# Mutating a minibinder against a thioesterase domain-containing protein

Target, thioesterase domain-containing protein: MLAGNGFSHTLGIVYDEVSPDKVVAHLDVRPELCQPMGIVHGGIYTSLVEDVASLAAWWWLGGRGLAVGSSNSTDFLRPVTEGRLTATATPLHRGRTQQIWVVDIVREDGKQAAQGKLRVTNLPIDTPSDE

Starting minibinder: MKISEVLKRKDLELISLVEEEAEGKKYYVVLVKDKKGFYRLFVFSEKDKPLKILRSLNSGSYTIAVFRDKGEIYQVLAQPDGKVVPLRKV

The predicted pose of the binder on its target:
């Protein structure tokens, strides 16, 4: 059981830039993120896509609703054994009921390690009254 | 409850206190960690008035708070390393 810090913190995801149209984060590779053959586990890329795109969706939506991820499709393109992964989310679609964010994950040498797409559903929320 | 009262709570560890500005108004953004290790955000006006948090999200890598002040809605993000992303009016 994680002692109060949650999954993203346990993975070591650190956010570098947050804006309505772009979110950037990084993750430093370490042995516990790797599968038995010594390369970063595919699930780490999927987790980066989910976390970074979810923040981007929440930040853009701005409290007008509840952003909930509904589909994550991530392609694993190049093996990674060490170093820093940089994930960048940019919008593909942002509408009233849905958002789609693309996340590109690159190695320190600039080559793409993975690319993912997160579809997000914008759920309505009750707006608290000040009255 | 004033900022000082939050800082005196034995069940909370102060992580950061940052002054932020939006539309000429100043806010104090306070990130704390509870005894179970969960992060919480408090937001205060420049006159040390606590603002009601309408919604929050804690991912473990960041905490977002959405609050209302004088009819406007704002959001702010704080990270465990003490960084705070500038306030955004929505």
């Amino acid at each position: 059981m994680l002692a109060g810090n949650g999954f993203s913190h346990t993975l070591g995801i650190v956010y570098d830039e947050v804006s309505p149209d772009k979110v950037v984060a990084h993750l430093d590779v370490r042995p516990e993120l790797c599968q038995p053959m010594g390369i970063v586990h595919g699930g780490i890329y999927t987790s980066l896509v989910e976390d970074v795109a979810s923040l981007a969706a929440w930040w853009w939506l701005g409290g007008r609703g509840l952003a909930v991820g509904s589909s994550n499709s991530t392609d694993f393109l190049r093996p990674v054994t060490e170093g820093r992964l940089t994930a960048t989310a940019t919008p593909l679609h942002r509408g009233r009921t849905q958002q789609i964010w693309v996340v590109d994950i690159v190695r320190e040498d600039g080559k793409q390690a993975a690319q993912g797409k997160l579809r997000v559903t914008n759920l309505p929320i009750d707006t608290p009254s000040d009255e | 409850m004033k900022i000082s009262e939050v800082l005196k709570r034995k069940d909370l560890e102060l992580i950061s206190l940052v002054e932020e500005e939006a539309e000429g108004k100043k806010y104090y953004v306070v990130l704390v960690k509870d005894k179970k290790g969960f992060y919480r955000l408090f937001v205060f006006s420049e006159k040390d008035k606590p603002l009601k948090i309408l919604r929050s999200l804690n991912s473990g890598s960041y905490t977002i708070a959405v609050f209302r002040d004088k009819g406007e809605i704002y959001q702010v993000l704080a990270q465990p390393d003490g960084k705070v992303v500038p306030l955004r009016k929505v």

All structures and binding outcomes here were computed, and none was tested by experiment.

## Variant 1: F38L, R55E, R68E, P86V

Four binder strand residues changed. F38 had grazed target N5, R55 had touched target I125, R68 had reached target P128 and D130, and P86 had brushed target W59. Predicted binding improved, making this the current lead.

V86 settled against target V18 and W59, E55 met target W58 and I125, L38 stayed marginal, and E68 left the interface. Binder S61 traded hydrogen bonds to the target H9 and I13 backbones for one to target D51. Better hydrophobic packing may have helped, but no mutation was isolated.

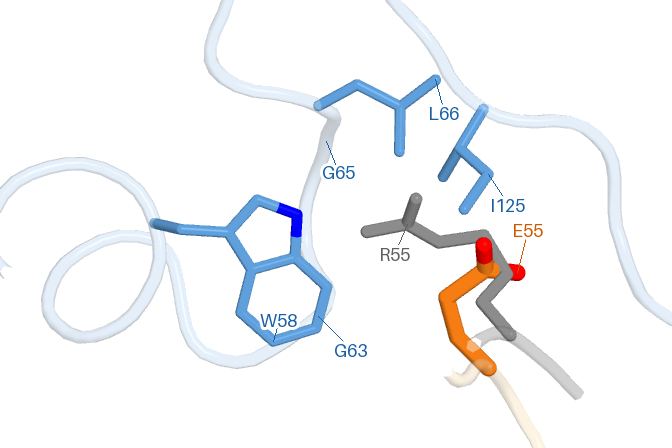
R55E near target W58, L66 and I125, with the old side chain gray, the new one orange and target residues blue. Only one of the repeated predictions is pictured each time, with dashes for its possible hydrogen bonds; some don't hold up in repeat predictions, and the text doesn't count them.

## Variant 2: P80T

Binder loop residue P80 had rested against target H9. Threonine scored below the current lead. It made no lasting contact, the binder shifted, and its S61 lost the bond to target D51. Proline's rigid ring probably helped position this loop.

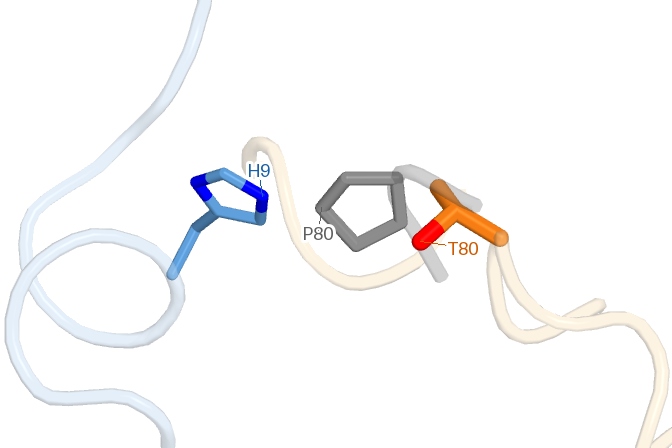
P80T beside target H9.

## Variant 3: L54K, L57V, V66K, R88F

On the binder's strands, L57 had touched target L2 and W58, V66 target W58 and G63, and R88 target P20 and W59. L54 had no regular partner. The variant ranked far worse.

No reliable complex emerged. Shortening one hydrophobic side chain and charging another beside target W58 may have spoiled that patch, though the effects could not be separated.

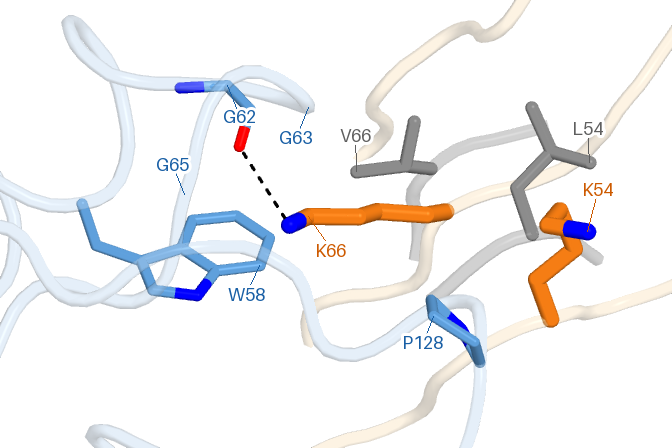
V66K and L54K with target W58, G63 and P128.

## Variant 4: L38H, Y62A, Q79I, R88L

In the binder's loops, Y62 had lain against target Y15 and L55, and Q79 had hydrogen-bonded to the target I13 and Y15 backbones. On its strands, L38 had grazed target N5, and R88 had touched target P20 and W59. Together the mutations were predicted to diminish binding.

In a shifted pose, H38 met target G4 and L88 kept arginine's partners, but A62 scarcely reached target Y15 and I79 lacked the hydrogen bonds. Losing the aromatic ring and the amide plausibly outweighed new bonds around target N5.

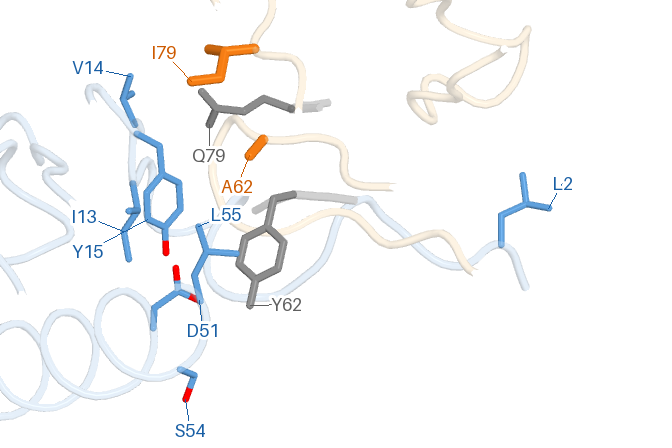
Q79I and Y62A with target I13, V14, Y15 and L55.

## Variant 5: G60Q

Binder loop residue G60 had skimmed target G4, N5, S8 and H9. With glutamine, predicted binding was reduced. Q60 leaned on target H9, but the binder moved and its S61 lost target D51. The loop may have had little room for a side chain.

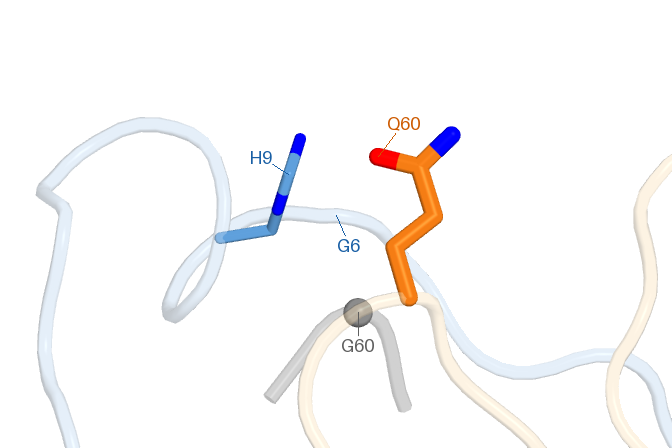
G60Q near target G6 and H9, with the old binder laid onto the new pose.

## Variant 6: G60S

The same glycine, lightly touching target G4, N5, S8 and H9, became serine. This ranked worse than the current lead. S60 hydrogen-bonded to the target H9 backbone, but binder Q79 lost target I13 and V14, and binder P80 lost target H9. Even a small side chain apparently cost more nearby than it gained.

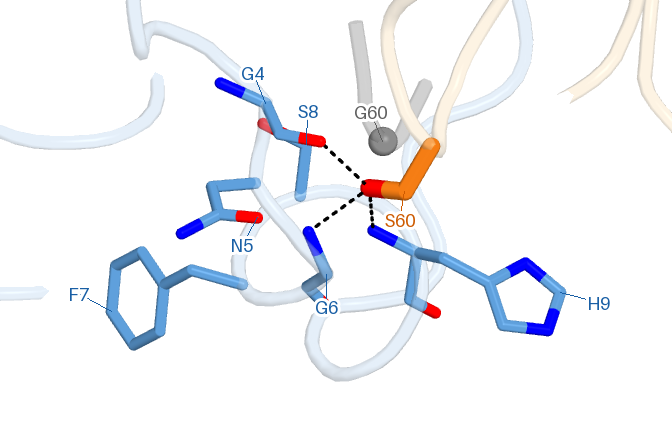
G60S alongside target G4 through H9.

## Variant 7: I73Q

Binder strand residue I73 had only brushed target G62. The mutation was predicted to be damaging. Q73 found no stable partner, binder V66 lost target G63, and binder Q79 lost its bond to target I13. The effect was perhaps indirect, since isoleucine favors strands more than glutamine does.

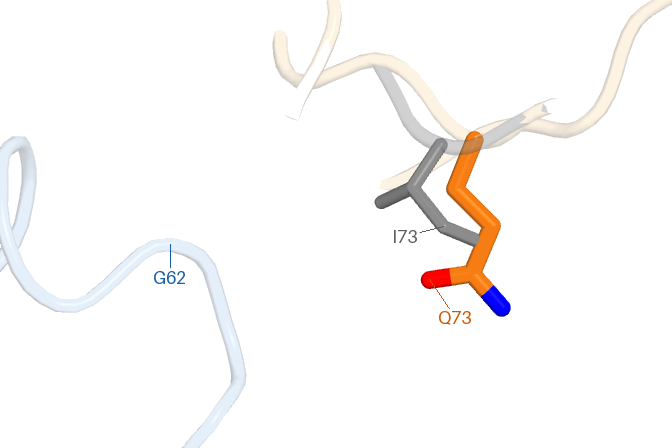
I73Q near target G62.

## Variant 8: L57F

Binder strand residue L57 had nestled against target L2 and W58. Phenylalanine scored far below the current lead, and the binder could not be placed with confidence. Because the residue stayed hydrophobic, the ring's bulk and rigidity were the likely problem.

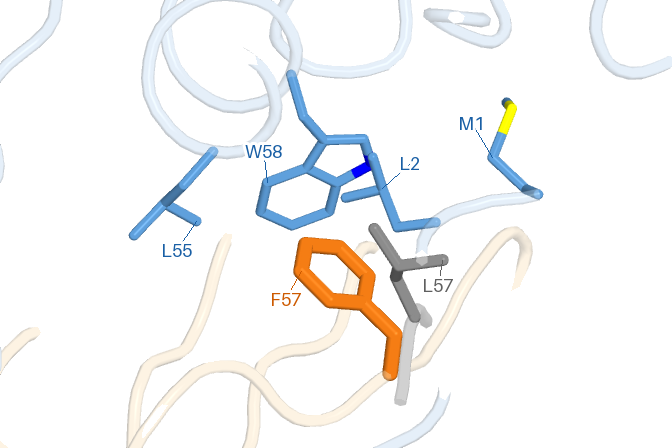
L57F among target M1, L2, L55 and W58.

## Variant 9: L57E, S61D, Y62F, Q79H

Binder L57 had touched target L2 and W58. In the loops, S61 had bonded to target D51, Y62 had met target Y15 and L55, and Q79 had bonded to the target I13 and Y15 backbones. Predicted binding fell sharply.

There was no dependable pose to inspect. Acidic groups beside target D51 and the hydrophobic W58 were plausible causes, neither tested alone.

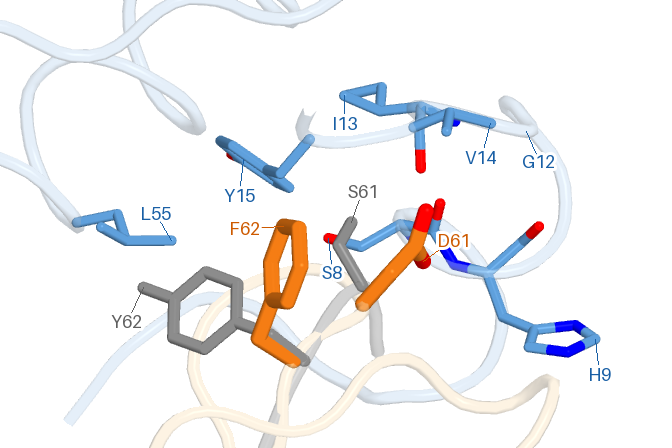
Y62F and S61D near target S8, Y15 and L55, with the variant laid onto the earlier design's pose.

## Variant 10: P80H

Histidine replaced the binder loop proline that contacted target H9. The variant ranked worse. Like threonine, H80 failed to hold that contact, while binder S61 lost target D51 and binder V66 lost target W58. Similar losses from unlike side chains suggested that proline's shape mattered.

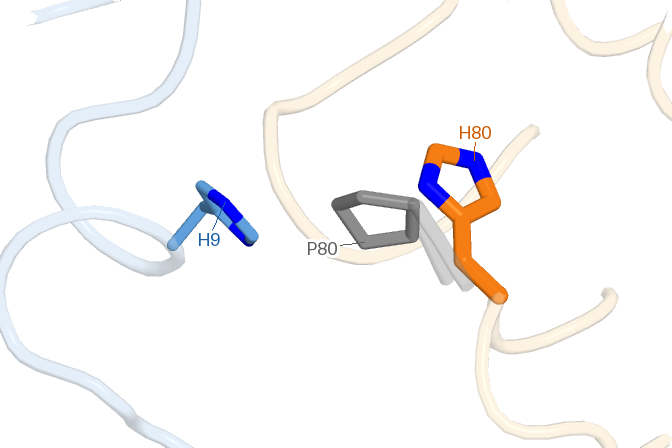
P80H beside target H9.

## Variant 11: E55M, Q75F

On the binder's strands, E55 had touched target W58 and I125, while Q75 had lain against target W59 and hydrogen-bonded to its backbone. The pair was predicted to be severely damaging, and the binder's placement became uncertain. Phenylalanine's side chain could not make glutamine's bond, a possible cause, although methionine may have contributed.

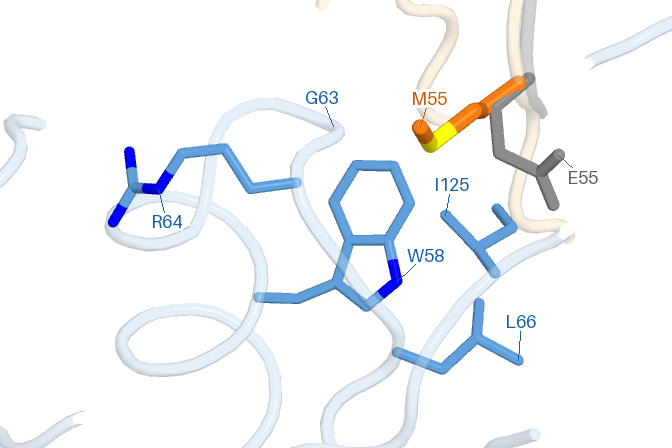
E55M near target W58, L66 and I125, with the variant laid onto the earlier design's pose.

## Variant 12: E55R

Binder strand residue E55, lying against target W58 and I125, reverted to arginine. This was predicted to boost binding and became the current lead.

R55 kept target I125 and hydrogen-bonded to the target G63 backbone, while binder Y62 gained a bond to the target L55 backbone. Arginine's reach and hydrogen-bond donors probably suited this site, so variant 1 may have improved despite R55E.

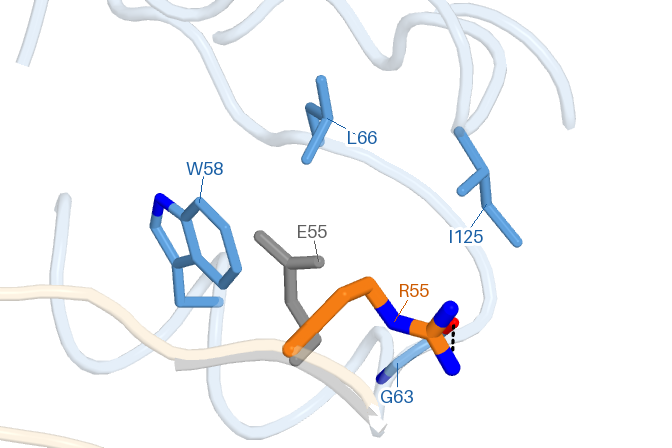
E55R with target W58, G63, L66 and I125.

## Variant 13: E68K, V86A

Of these binder strand residues, E68 had no persistent contact and V86 had touched target V18 and W59. The variant scored above the current lead and replaced it.

A86 kept both partners, K68 stayed free of the target, and binder V66 lost target G63. These contacts did not explain the gain.

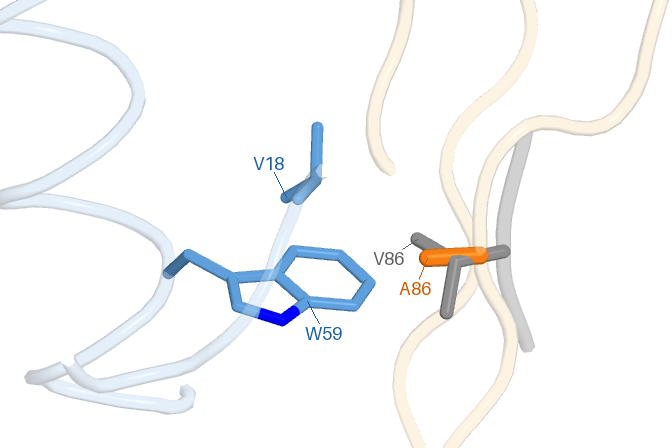
V86A with target V18 and W59.

## Variant 14: K36A, I53E, L54R, L77F

Binder strand residue L77 had sat among target V18, L55 and W59. Loop residues K36 and I53 and strand residue L54 had no consistent partners. Predicted binding was greatly reduced.

F77 added target Y15, R54 grazed target D130, and A36 and E53 stayed unengaged. However, binder S61 lost target D51 and binder P80 lost target H9. The larger ring may have displaced these loops, though it was not tested alone.

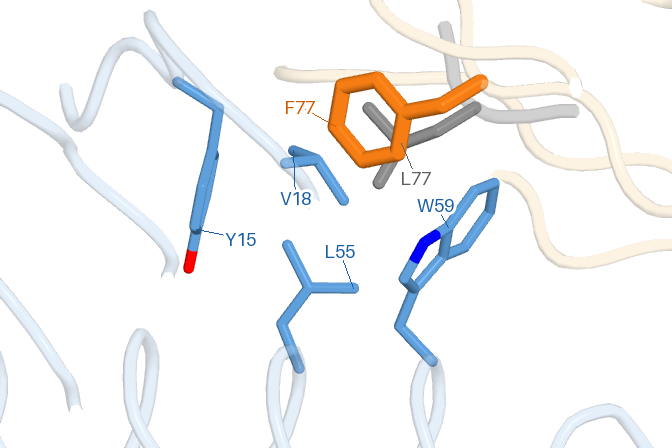
L77F among target Y15, V18, L55 and W59.

## Variant 15: L38S, L57M

On the current lead's strands, L38 had no firm contact and L57 touched target W58. Predicted binding was essentially unchanged, and the mutations were not kept. S38 brushed target G4, and M57 retained target W58. Flexible methionine probably fitted where phenylalanine had not.

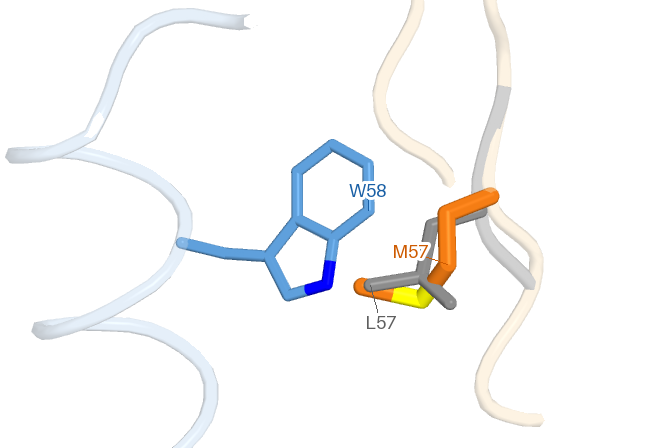
L57M beside target W58.

## Variant 16: L38K, R55K, I73Y, Q75N

Among these binder strand residues, R55 had touched target W58, L66 and I125, and Q75 had bonded to the target W59 backbone. L38 and I73 had no lasting partners. The variant ranked far worse.

K55 kept only target I125, N75 touched target W59 and G62 without the hydrogen bond, and K38 and Y73 remained unengaged. Shorter reach at binder positions 55 and 75 may have mattered despite the similar chemistry.

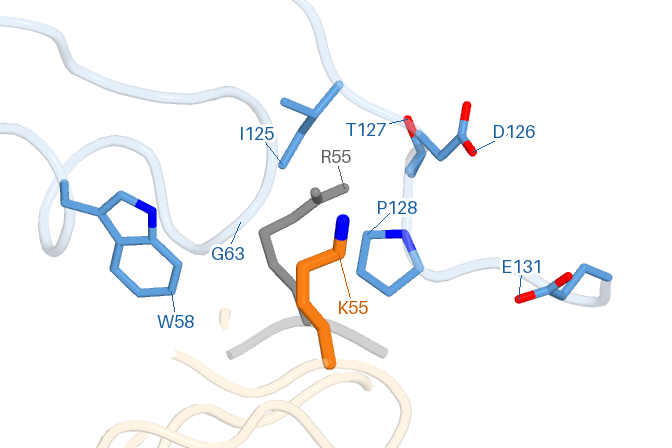
R55K with target W58, G63 and I125.

## Variant 17: S61N, Q79Y

In the binder's loops, S61 had touched target S8 and bonded to target D51, while Q79 had engaged target V14 and Y15. The pair was predicted to diminish binding greatly.

N61 contacted target H9 instead, and Y79 kept a bond to the target Y15 backbone but lost target V14. Binder L57 also lost target W58, suggesting that the bulkier loops disturbed the wider interface.

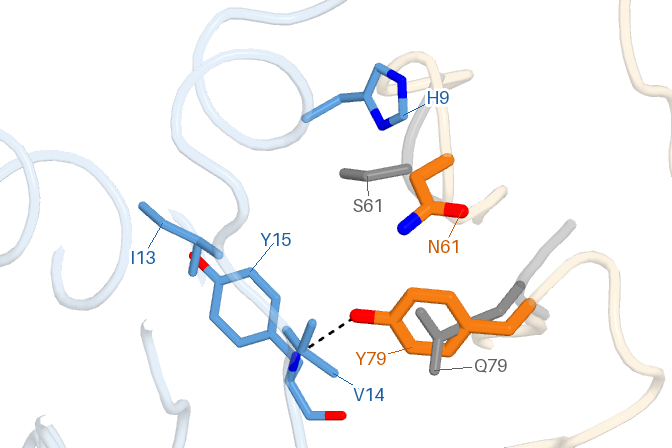
S61N and Q79Y near target H9, V14 and Y15, with the old binder laid onto the new pose.

## The resulting design

Variant 13 was the best overall and ranked far better than the start, with a confidently predicted interface. Its net mutations were F38L, R68K and P86A.

Final sequence: MKISEVLKRKDLELISLVEEEAEGKKYYVVLVKDKKGLYRLFVFSEKDKPLKILRSLNSGSYTIAVFKDKGEIYQVLAQPDGKVVALRKV

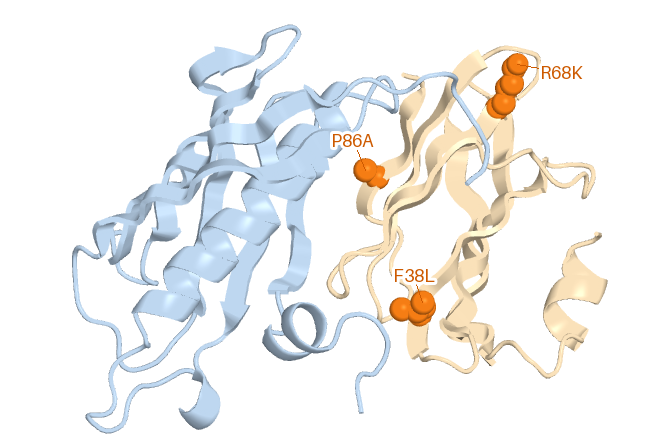
The whole final complex, with the target pale blue, the binder pale orange and side chains that differ from the start as orange spheres.

## What the predictions favored

The predictions favored aliphatic side chains over the hydrophobic patch formed by target V18, L55, W58 and W59. Binder L57, I64, L77, V85 and A86 covered it, with aromatic Y62 against target Y15 and L55. Binder position 57 tolerated methionine, and both alanine and valine maintained the packing at 86.

Long polar side chains suited the rim. Binder R55 spanned target W58, L66 and I125 and ranked better than glutamate, while binder Q75 and R88 hydrogen-bonded to the target W59 backbone. In the binder's loops, the favored set was glycine at 60, a small serine at 61 bonding to target D51, glutamine at 79 bonding to the target Y15 backbone, and proline at 80 against target H9.

The clearest binder changes to avoid, each predicted to be damaging alone, were phenylalanine at 57, serine or glutamine at 60, glutamine at 73, and threonine or histidine at 80. Charges at 57 or 66, larger residues at 61, 77 or 79, alanine at 62, and replacements for Q75 were also suspect, but appeared only in combinations. New contacts often came at the expense of existing ones, and the predictions favored keeping the hydrophobic patch and the loops engaged together.